# Designing a minibinder against bacterial dihydrofolate reductase

How does a small protein grip a strand lined with acidic side chains? This site on bacterial dihydrofolate reductase offers backbone for hydrogen bonding beside a run of glutamates, with a loop and a helix nearby. Water already suits these polar groups, so a binder has to make up for any water it displaces.

Target sequence: MNANHLSTKPIAIIVALDERNAIGRDGGLLTHLPNDLRHFKNRTQGHTVVMGRRTFESLPKGALPHRVNVVVTSGNRADYPGCTVVRSWEEALESHTDETQFFVIGGGQLYRTALPVADTLYLTRIHHTFTDADTFFPEIDFSQWTLTEEETHPSDEKHPYGYSFQTLRKKNAQ

Starting binder sequence: MSEIEAIIDAFRAEMAERGLRVEYTIRKDGPDQIASMAVFDADGRLLVSKTIRSPDLLEIIQERYGEILAKFLDGEYPAYLQ

The two are predicted to dock like this:
Amino acid sequence: MNANHLSTKPIAIIVALDERNAIGRDGGLLTHLPNDLRHFKNRTQGHTVVMGRRTFESLPKGALPHRVNVVVTSGNRADYPGCTVVRSWEEALESHTDETQFFVIGGGQLYRTALPVADTLYLTRIHHTFTDADTFFPEIDFSQWTLTEEETHPSDEKHPYGYSFQTLRKKNAQ
Amino acid sequence: MSEIEAIIDAFRAEMAERGLRVEYTIRKDGPDQIASMAVFDADGRLLVSKTIRSPDLLEIIQERYGEILAKFLDGEYPAYLQ
Repeated sequence: MNANHLSTKPIAIIVALDERNAIGRDGGLLTHLPNDLRHFKNRTQGHTVVMGRRTFESLPKGALPHRVNVVVTSGNRADYPGCTVVRSWEEALESHTDETQFFVIGGGQLYRTALPVADTLYLTRIHHTFTDADTFFPEIDFSQWTLTEEETHPSDEKHPYGYSFQTLRKKNAQ
Repeated sequence: MSEIEAIIDAFRAEMAERGLRVEYTIRKDGPDQIASMAVFDADGRLLVSKTIRSPDLLEIIQERYGEILAKFLDGEYPAYLQ
């Protein structure tokens, strides 16, 4: 039994999806949902976030405060202040040395790489279809996942669409 | 389950003091328990709903009830209702 493989690296994915699993448009977010931004902060604060170059470039203030920021890129380390720069997914896993949760926050290639090995999905389901979306989350085989929590919110004056926060746990995880 | 219902009924009483109606269901599904709860305003509009699935639902609800109630009462939730 490889205890290091199982006991020290819980891997979560956190992502907002529309009704067709779209995640982005023109390199940016589909919509502004203040409660989703707070949910994202609450889930990831104090933990490690792992992202690709384009996702880092989408962050308006660079590295996210109060979190370990890991960027997977071939780029110059000087362009990612406040971040740990690694060259591959495997190196990102090796760089995670504490017992905190490891959050994959985008983009599409990292999601595809992480999905087979993630034990937890934190999905935000946006109750709308963005027909101009150009970036999509990989297909999820829901038979492998248990929905353990769901919190549903209607649209309101600050949220143009309804949305649901879902937590899914891998059926064979731990 | 009566302990879980007592906790949720306490939450329902708190919401009723604020003019909010709470409906809930609790059921079993194999080894798991499932609690669903919905909060409505005086006009019958849904404000939020929540579902939790766990083999140890009481433990989860006890740990999370106080935090959820405090956030709702402290204005985080009402700020989203404006």

The 82-residue binder lays its third strand along the target's. Its Ser49, Thr51 and Arg53 form backbone hydrogen bonds with target Thr152, Glu150 and Thr148, respectively, while its Lys50 and Arg64 form salt bridges with target Glu151 and Glu149.

Every structure here, and every gain, loss or tie, is computed rather than measured. Each trial makes substitutions in the best binder so far, called the reference, and is judged against it.

Trial 1. Is there any binding benefit from Val48Glu, Ile52Thr and Leu81Lys together? Prediction: none, the set is a liability. Binder Val48 rests against target Glu151 and His153. Glutamate keeps the histidine contact but puts a negative charge beside Glu151. In the binder, Thr52 moves against target Glu149, Lys81 has no lasting contact, and Arg64 loses its salt bridge. Repulsion is a plausible cause, though no substitution is isolated. The starting design remains the reference.

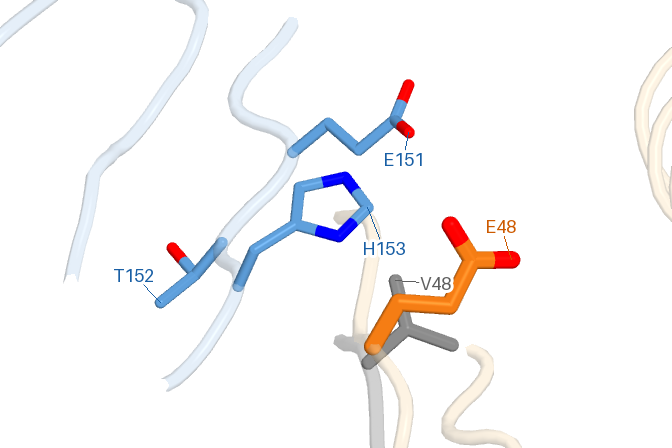
Val48Glu near target Glu151, Thr152 and His153, with the old side chain in gray, the new one in orange and target residues in blue. Dashes in these pictures mark polar contacts in a single prediction; a bond that most other predictions lack is treated as absent in the text.

Trial 2. Is Arg64Tyr good or bad for binding? Prediction: bad. On the binder's second helix, Arg64 pairs with target Glu149, although it also lies near the like charge of target Arg43. Tyrosine only grazes Glu149. Leaving that glutamate without a close partner here may cost more than the relief of repulsion returns, and arginine stays.

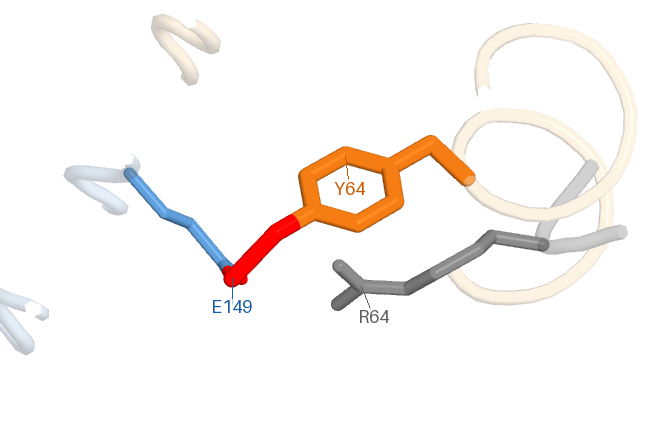
Arg64Tyr beside target Glu149.

Trial 3. Are Leu47Ile, Arg64His and Tyr80Leu harmful or helpful? Prediction: neither, apparently. Binder position 47 still brushes target His153 and Pro154, and position 80 loses a faint contact with target Asp156. Binder His64 gives up the salt bridge but packs against target Glu149, which tyrosine fails to do. Close contact may therefore stand in for charge, although the other substitutions cloud the comparison. The reference is unchanged.

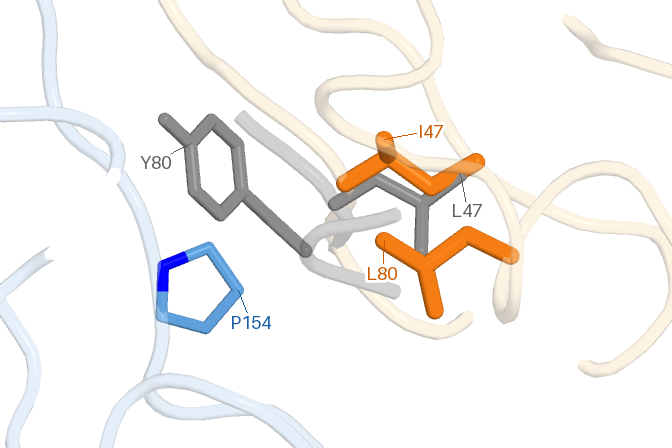
Tyr80Leu and Leu47Ile with target Pro154, the old binder overlaid on the new pose.

Trial 4. Does Ile52His bring any binding benefit? Prediction: no, it is a liability. Ile52, on the binder's pairing strand, lightly touches target Thr148 and Glu149, while histidine sits more firmly against Glu149. The contacts don't explain the loss. One possibility is that isoleucine, whose branched shape favors strands, supports the binder's own structure better. It is retained.

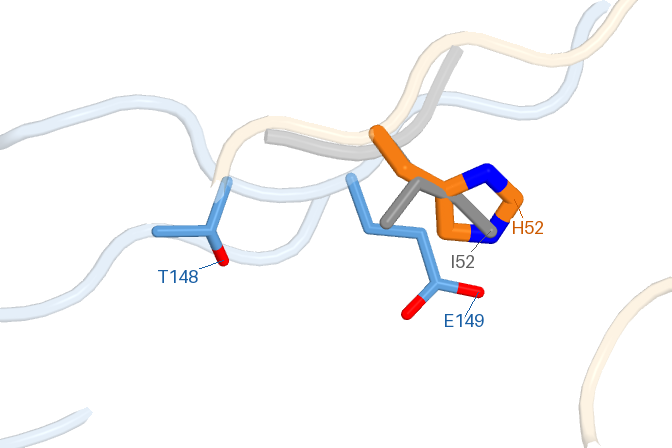
Ile52His beside target Thr148 and Glu149.

Trial 5. Good or bad for binding: Val48Lys? Prediction: bad. Lysine keeps valine's contacts with target Glu151 and His153 and even adds a salt bridge to Glu151. Designs with either charge at binder position 48 have now fared worse, which suggests that a compact, strand-favoring side chain is worth more here than a charge pair. Valine stays.

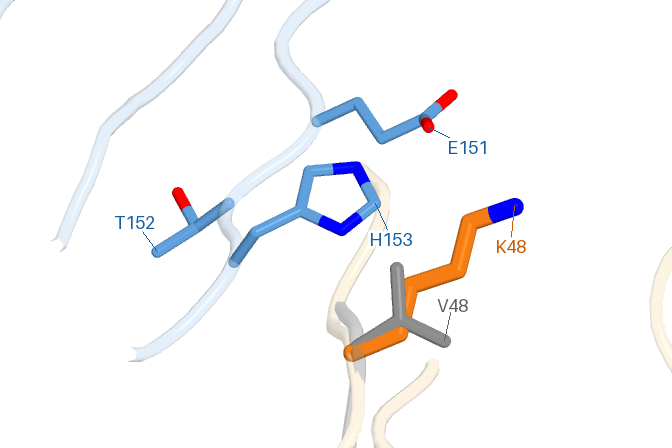
Val48Lys near target Glu151, Thr152 and His153.

Trial 6. Is Ser49Arg harmful or helpful? Prediction: helpful, apparently. Both residues make the same backbone hydrogen bond with target Thr152, and the new side chain finds no target partner. Elsewhere, binder Arg64 settles against target Glu149. The effect may be indirect, since the contacts at position 49 offer no explanation. This design becomes the reference.

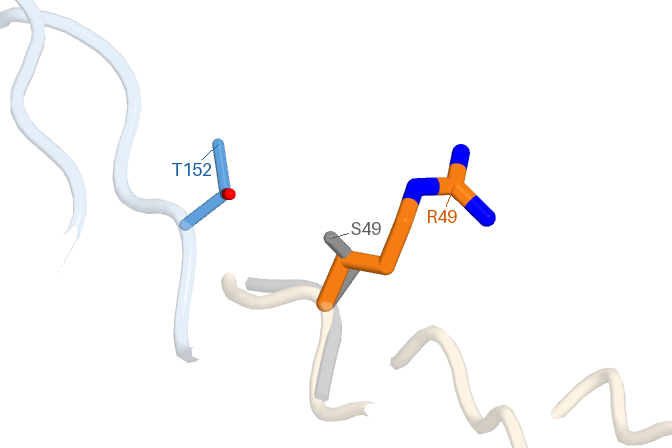
Ser49Arg beside target Thr152.

Trial 7. Any binding benefit from Ala6Arg? Prediction: no benefit, no harm. Position 6 lies on the binder's first helix, where neither residue keeps contact with the target. Positive charge seems to offer little when it is placed away from the acidic strand. The substitution is not kept.

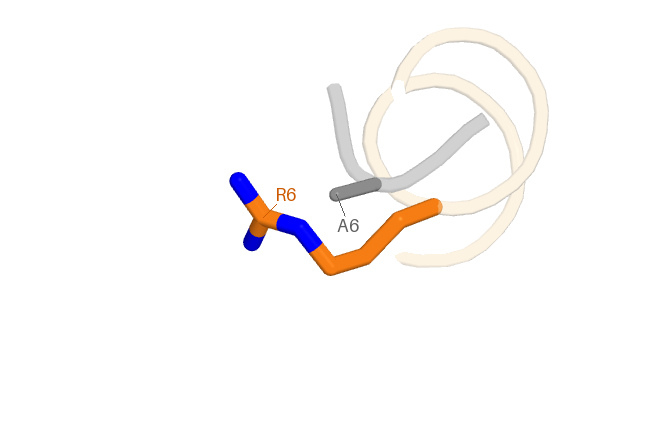
Ala6Arg, with no target residue close enough to draw.

Trial 8. Are Arg45Lys, Ile61Val and Leu81Ile good or bad for binding? Prediction: neither good nor bad. Arg45, in a binder loop, hydrogen bonds to the backbone of target Ser155, which lysine only skims. Binder positions 61 and 81 stay clear of the target, and Val48 slips off target His153. These losses appear tolerable in this combination, but the reference stands.

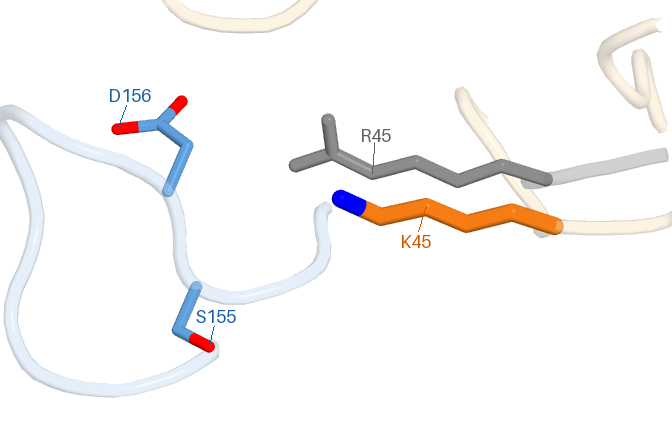
Arg45Lys near target Ser155 and Asp156.

Trial 9. Does Glu76Trp harm or help? Prediction: it appears to help. Glu76, in a loop after the binder's second helix, lies against target Arg38 and forms a salt bridge with it. Tryptophan trades that charge pair for packing across target Asn35, Arg38, His39 and Phe165, plus a backbone hydrogen bond to Asn35. Binder Gly75 and Tyr77 also gain hydrogen bonds, to target Arg38 and His153 respectively. The broad indole ring probably covers surface that glutamate cannot and steadies the loop. Trp76 joins the reference.

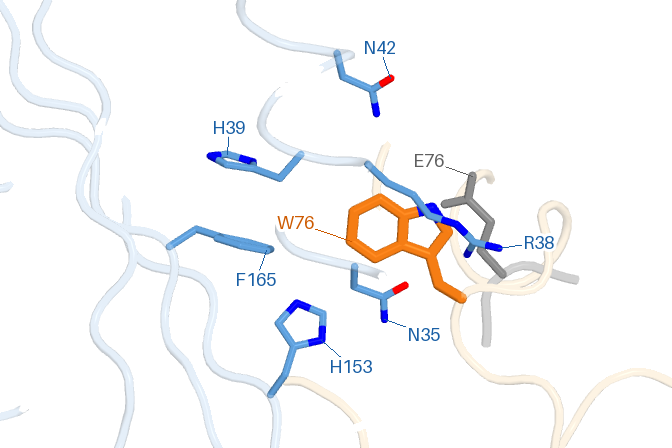
Glu76Trp among target Asn35, Arg38, His39, Asn42, His153 and Phe165.

Trial 10. Is there any binding benefit from Trp76Leu? Prediction: none, it is a drawback. Leucine holds none of tryptophan's contacts, the binder shifts on the target, and the hydrogen bonds from binder Gly75 and Tyr77 disappear. Being hydrophobic seems insufficient at this patch, where the ring's size and flatness probably matter. Tryptophan stays.

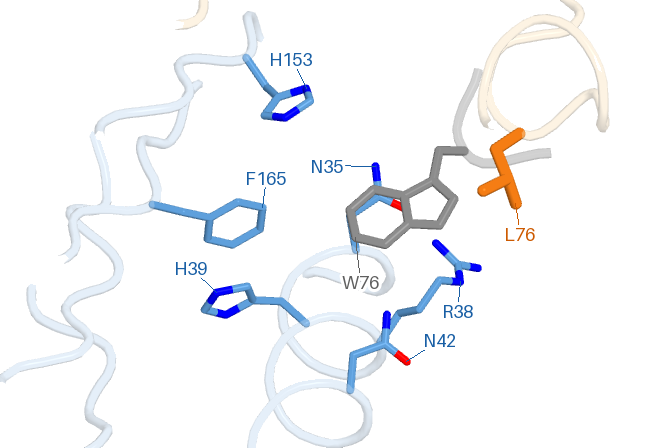
Trp76Leu with target Asn35, Arg38, His39, Asn42, His153 and Phe165.

Trial 11. Good or bad for binding: Arg49Lys, Lys50Gln and Ile52Lys? Prediction: bad. Binder position 49 keeps its backbone bond, but Gln50 replaces salt bridges to target Glu149 and Glu151 with a hydrogen bond to Glu151. Binder Lys52 now pairs with Glu149 while Arg64 loses its hold there, and binder Ile68 leaves Glu151. The binder's Glu63 and Glu67 also end up near these target glutamates. The charge balance plausibly suffers, though no single substitution can be blamed. None is kept.

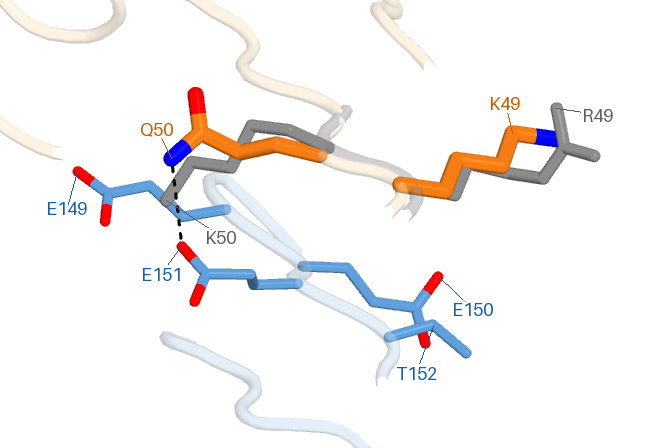
Lys50Gln and Arg49Lys along target Glu149, Glu150, Glu151 and Thr152.

Trial 12. Is Tyr80Arg harmful or helpful? Prediction: neither, it seems. Near the binder's C terminus, neither side chain engages the target consistently. Binder Tyr77 loses its hydrogen bond to target His153 without evident cost, a hint that this bond contributes little. The reference stays as it is.

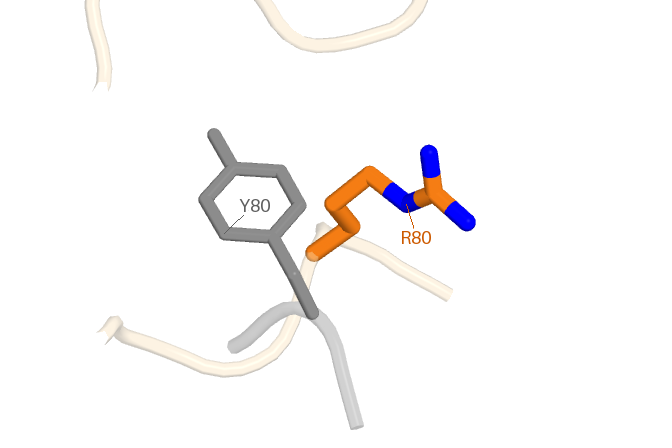
Tyr80Arg, with no target residue near enough to show.

Trial 13. Does binding benefit from Gln62Glu? Prediction: no gain and no loss. This position on the binder's second helix has no lasting target contact before or after. An added negative charge is presumably tolerated because it does not approach the target's glutamates. Glutamine is retained.

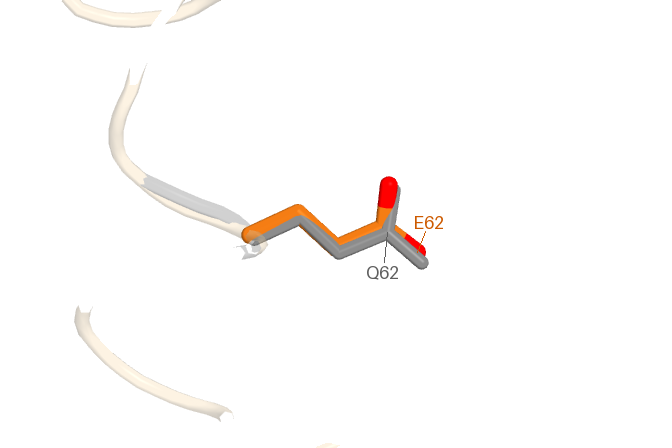
Gln62Glu, with no target residue within drawing range.

Trial 14. Are Leu46Phe, Tyr77Phe and Tyr80Arg good or bad for binding? Prediction: good. Binder Leu46 only brushes target Pro154, whereas phenylalanine packs against it, a common pairing of aromatic ring and proline. Binder Phe77 lacks the hydroxyl that bonds to target His153 but keeps the ring contact, and Arg80 stays off the target. Binder Arg45 gains a salt bridge to target Glu157, and binder Asp74 a backbone hydrogen bond to target Arg38. Since Tyr80Arg alone is neutral, the phenylalanines are the likelier contributors, though neither is isolated. All three substitutions enter the reference.

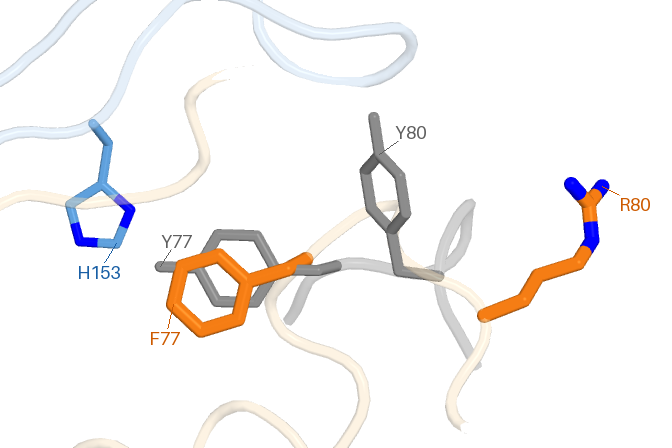
Tyr77Phe and Tyr80Arg, shown with target His153.

Trial 15. Are Arg45Tyr, Arg53His and Trp76Asn harmful or helpful? Prediction: very harmful, apparently. Binder His53 preserves the contacts with target Thr148 and adds a hydrogen bond to the backbone of target Leu147. But binder Tyr45 loses the salt bridge to target Glu157, and the small, polar Asn76 lets go of the whole tryptophan patch. Binder Arg64, Ile68 and Asp74 lose contacts too. Removing tryptophan probably matters, given trial 10, but the large drop belongs to the set, which is discarded.

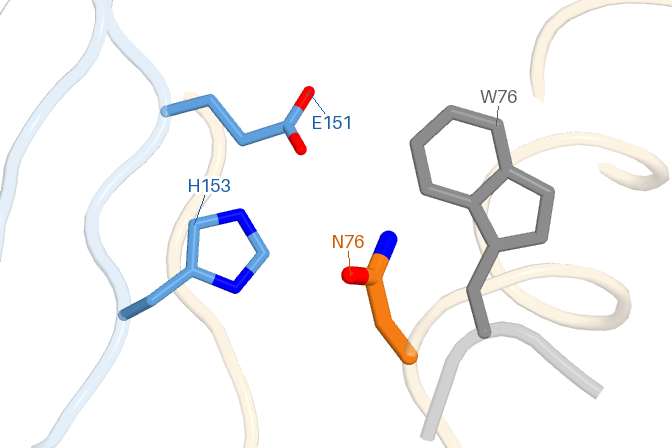
Trp76Asn with target Glu151 and His153, the old binder overlaid on the new pose.

Trial 16. Any binding benefit from Arg49Ser? Prediction: no benefit, but no harm either. The backbone bond to target Thr152 survives the return to serine, while binder Asp74 loses its bond to target Arg38. Arginine's advantage in trial 6 thus seems to depend on the rest of the design. The reference keeps Arg49.

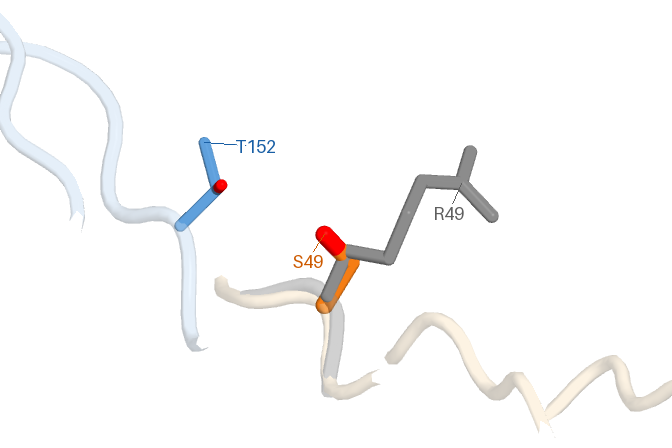
Arg49Ser beside target Thr152.

Trial 17. Is Leu47Val good or bad for binding? Prediction: neither. Both side chains, on the binder's pairing strand, merely skim target Thr152, His153 and Pro154. Binder Phe46 gains contact with Thr152, while binder Arg45 loses its salt bridge and Val48 its contact with target Glu151. These shifts may be minor or may offset each other. Leucine stays.

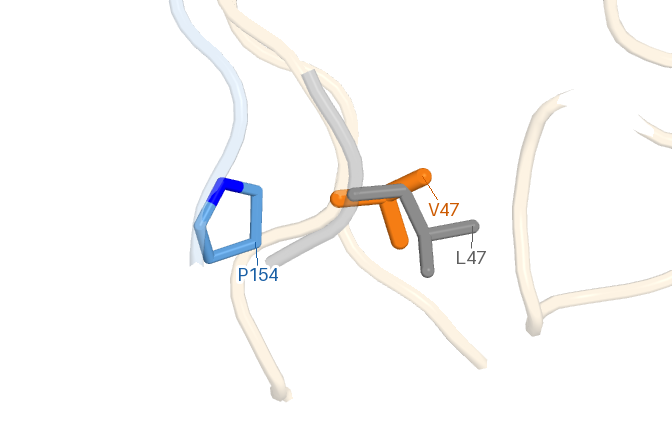
Leu47Val near target Pro154.

Trial 18. Is Trp76Glu harmful or helpful? Prediction: harmful, it appears. Glutamate restores the salt bridge with target Arg38 and keeps the backbone bond to target Asn35, but no longer packs against Asn35, His39 or Phe165. Binder Arg45 and Asp74 also lose their polar links. The reversal supports the idea that broad ring contact is worth more here than a charge pair, and Trp76 remains.

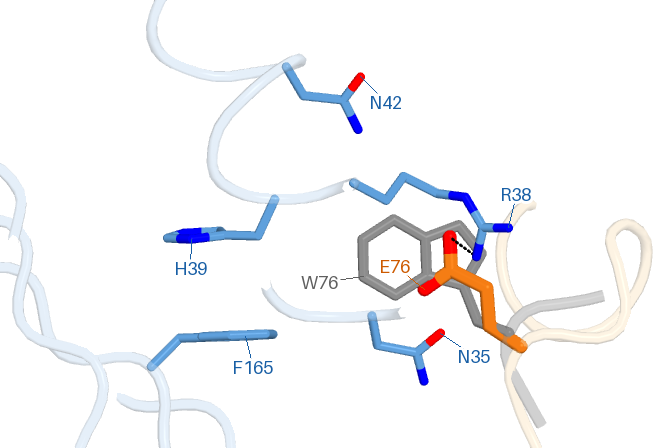
Trp76Glu among target Asn35, Arg38, His39, Asn42 and Phe165.

The best design overall comes from trial 14 and carries Leu46Phe, Ser49Arg, Glu76Trp, Tyr77Phe and Tyr80Arg. It is predicted to bind far better than the start, with a confidently modelled interface.

Final binder sequence: MSEIEAIIDAFRAEMAERGLRVEYTIRKDGPDQIASMAVFDADGRFLVRKTIRSPDLLEIIQERYGEILAKFLDGWFPARLQ

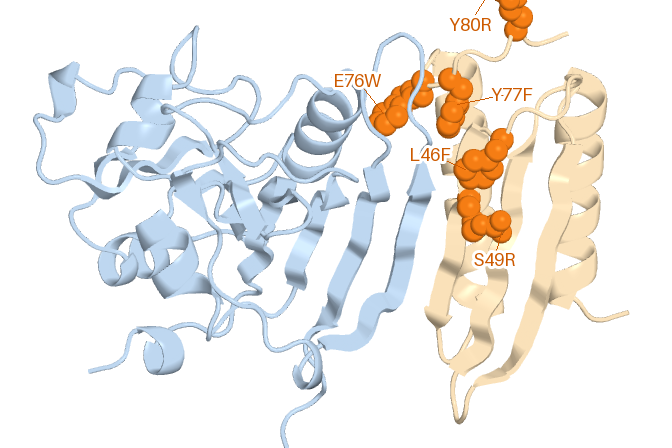
The final complex, with the target in pale blue, the binder in pale orange and side chains that differ from the start as orange spheres.

So what does this target want? The predictions favor a binder strand whose positions 49, 51 and 53 pair through the backbone with target Thr152, Glu150 and Thr148, with branched hydrophobic residues kept at 48 and 52. Positive side chains at binder Lys50, Arg64 and Lys71 meet target Glu149 and Glu151, with binder Ile68 packed alongside. Binder Arg45 reaches target Glu157, though that salt bridge appears dispensable.

The clearest predicted preference is for tryptophan at binder position 76, spread over target Asn35, Arg38, His39 and Phe165. Phenylalanines at binder positions 46 and 77, against target Pro154 and His153, are favored as part of a combined change. The predictions argue against smaller residues at 76, charge at 48, histidine at 52, tyrosine at 64, and changes that bring binder acids near the target's glutamates. They also warn against adding a salt bridge for its own sake, since it can be worth less than the side chain it replaces.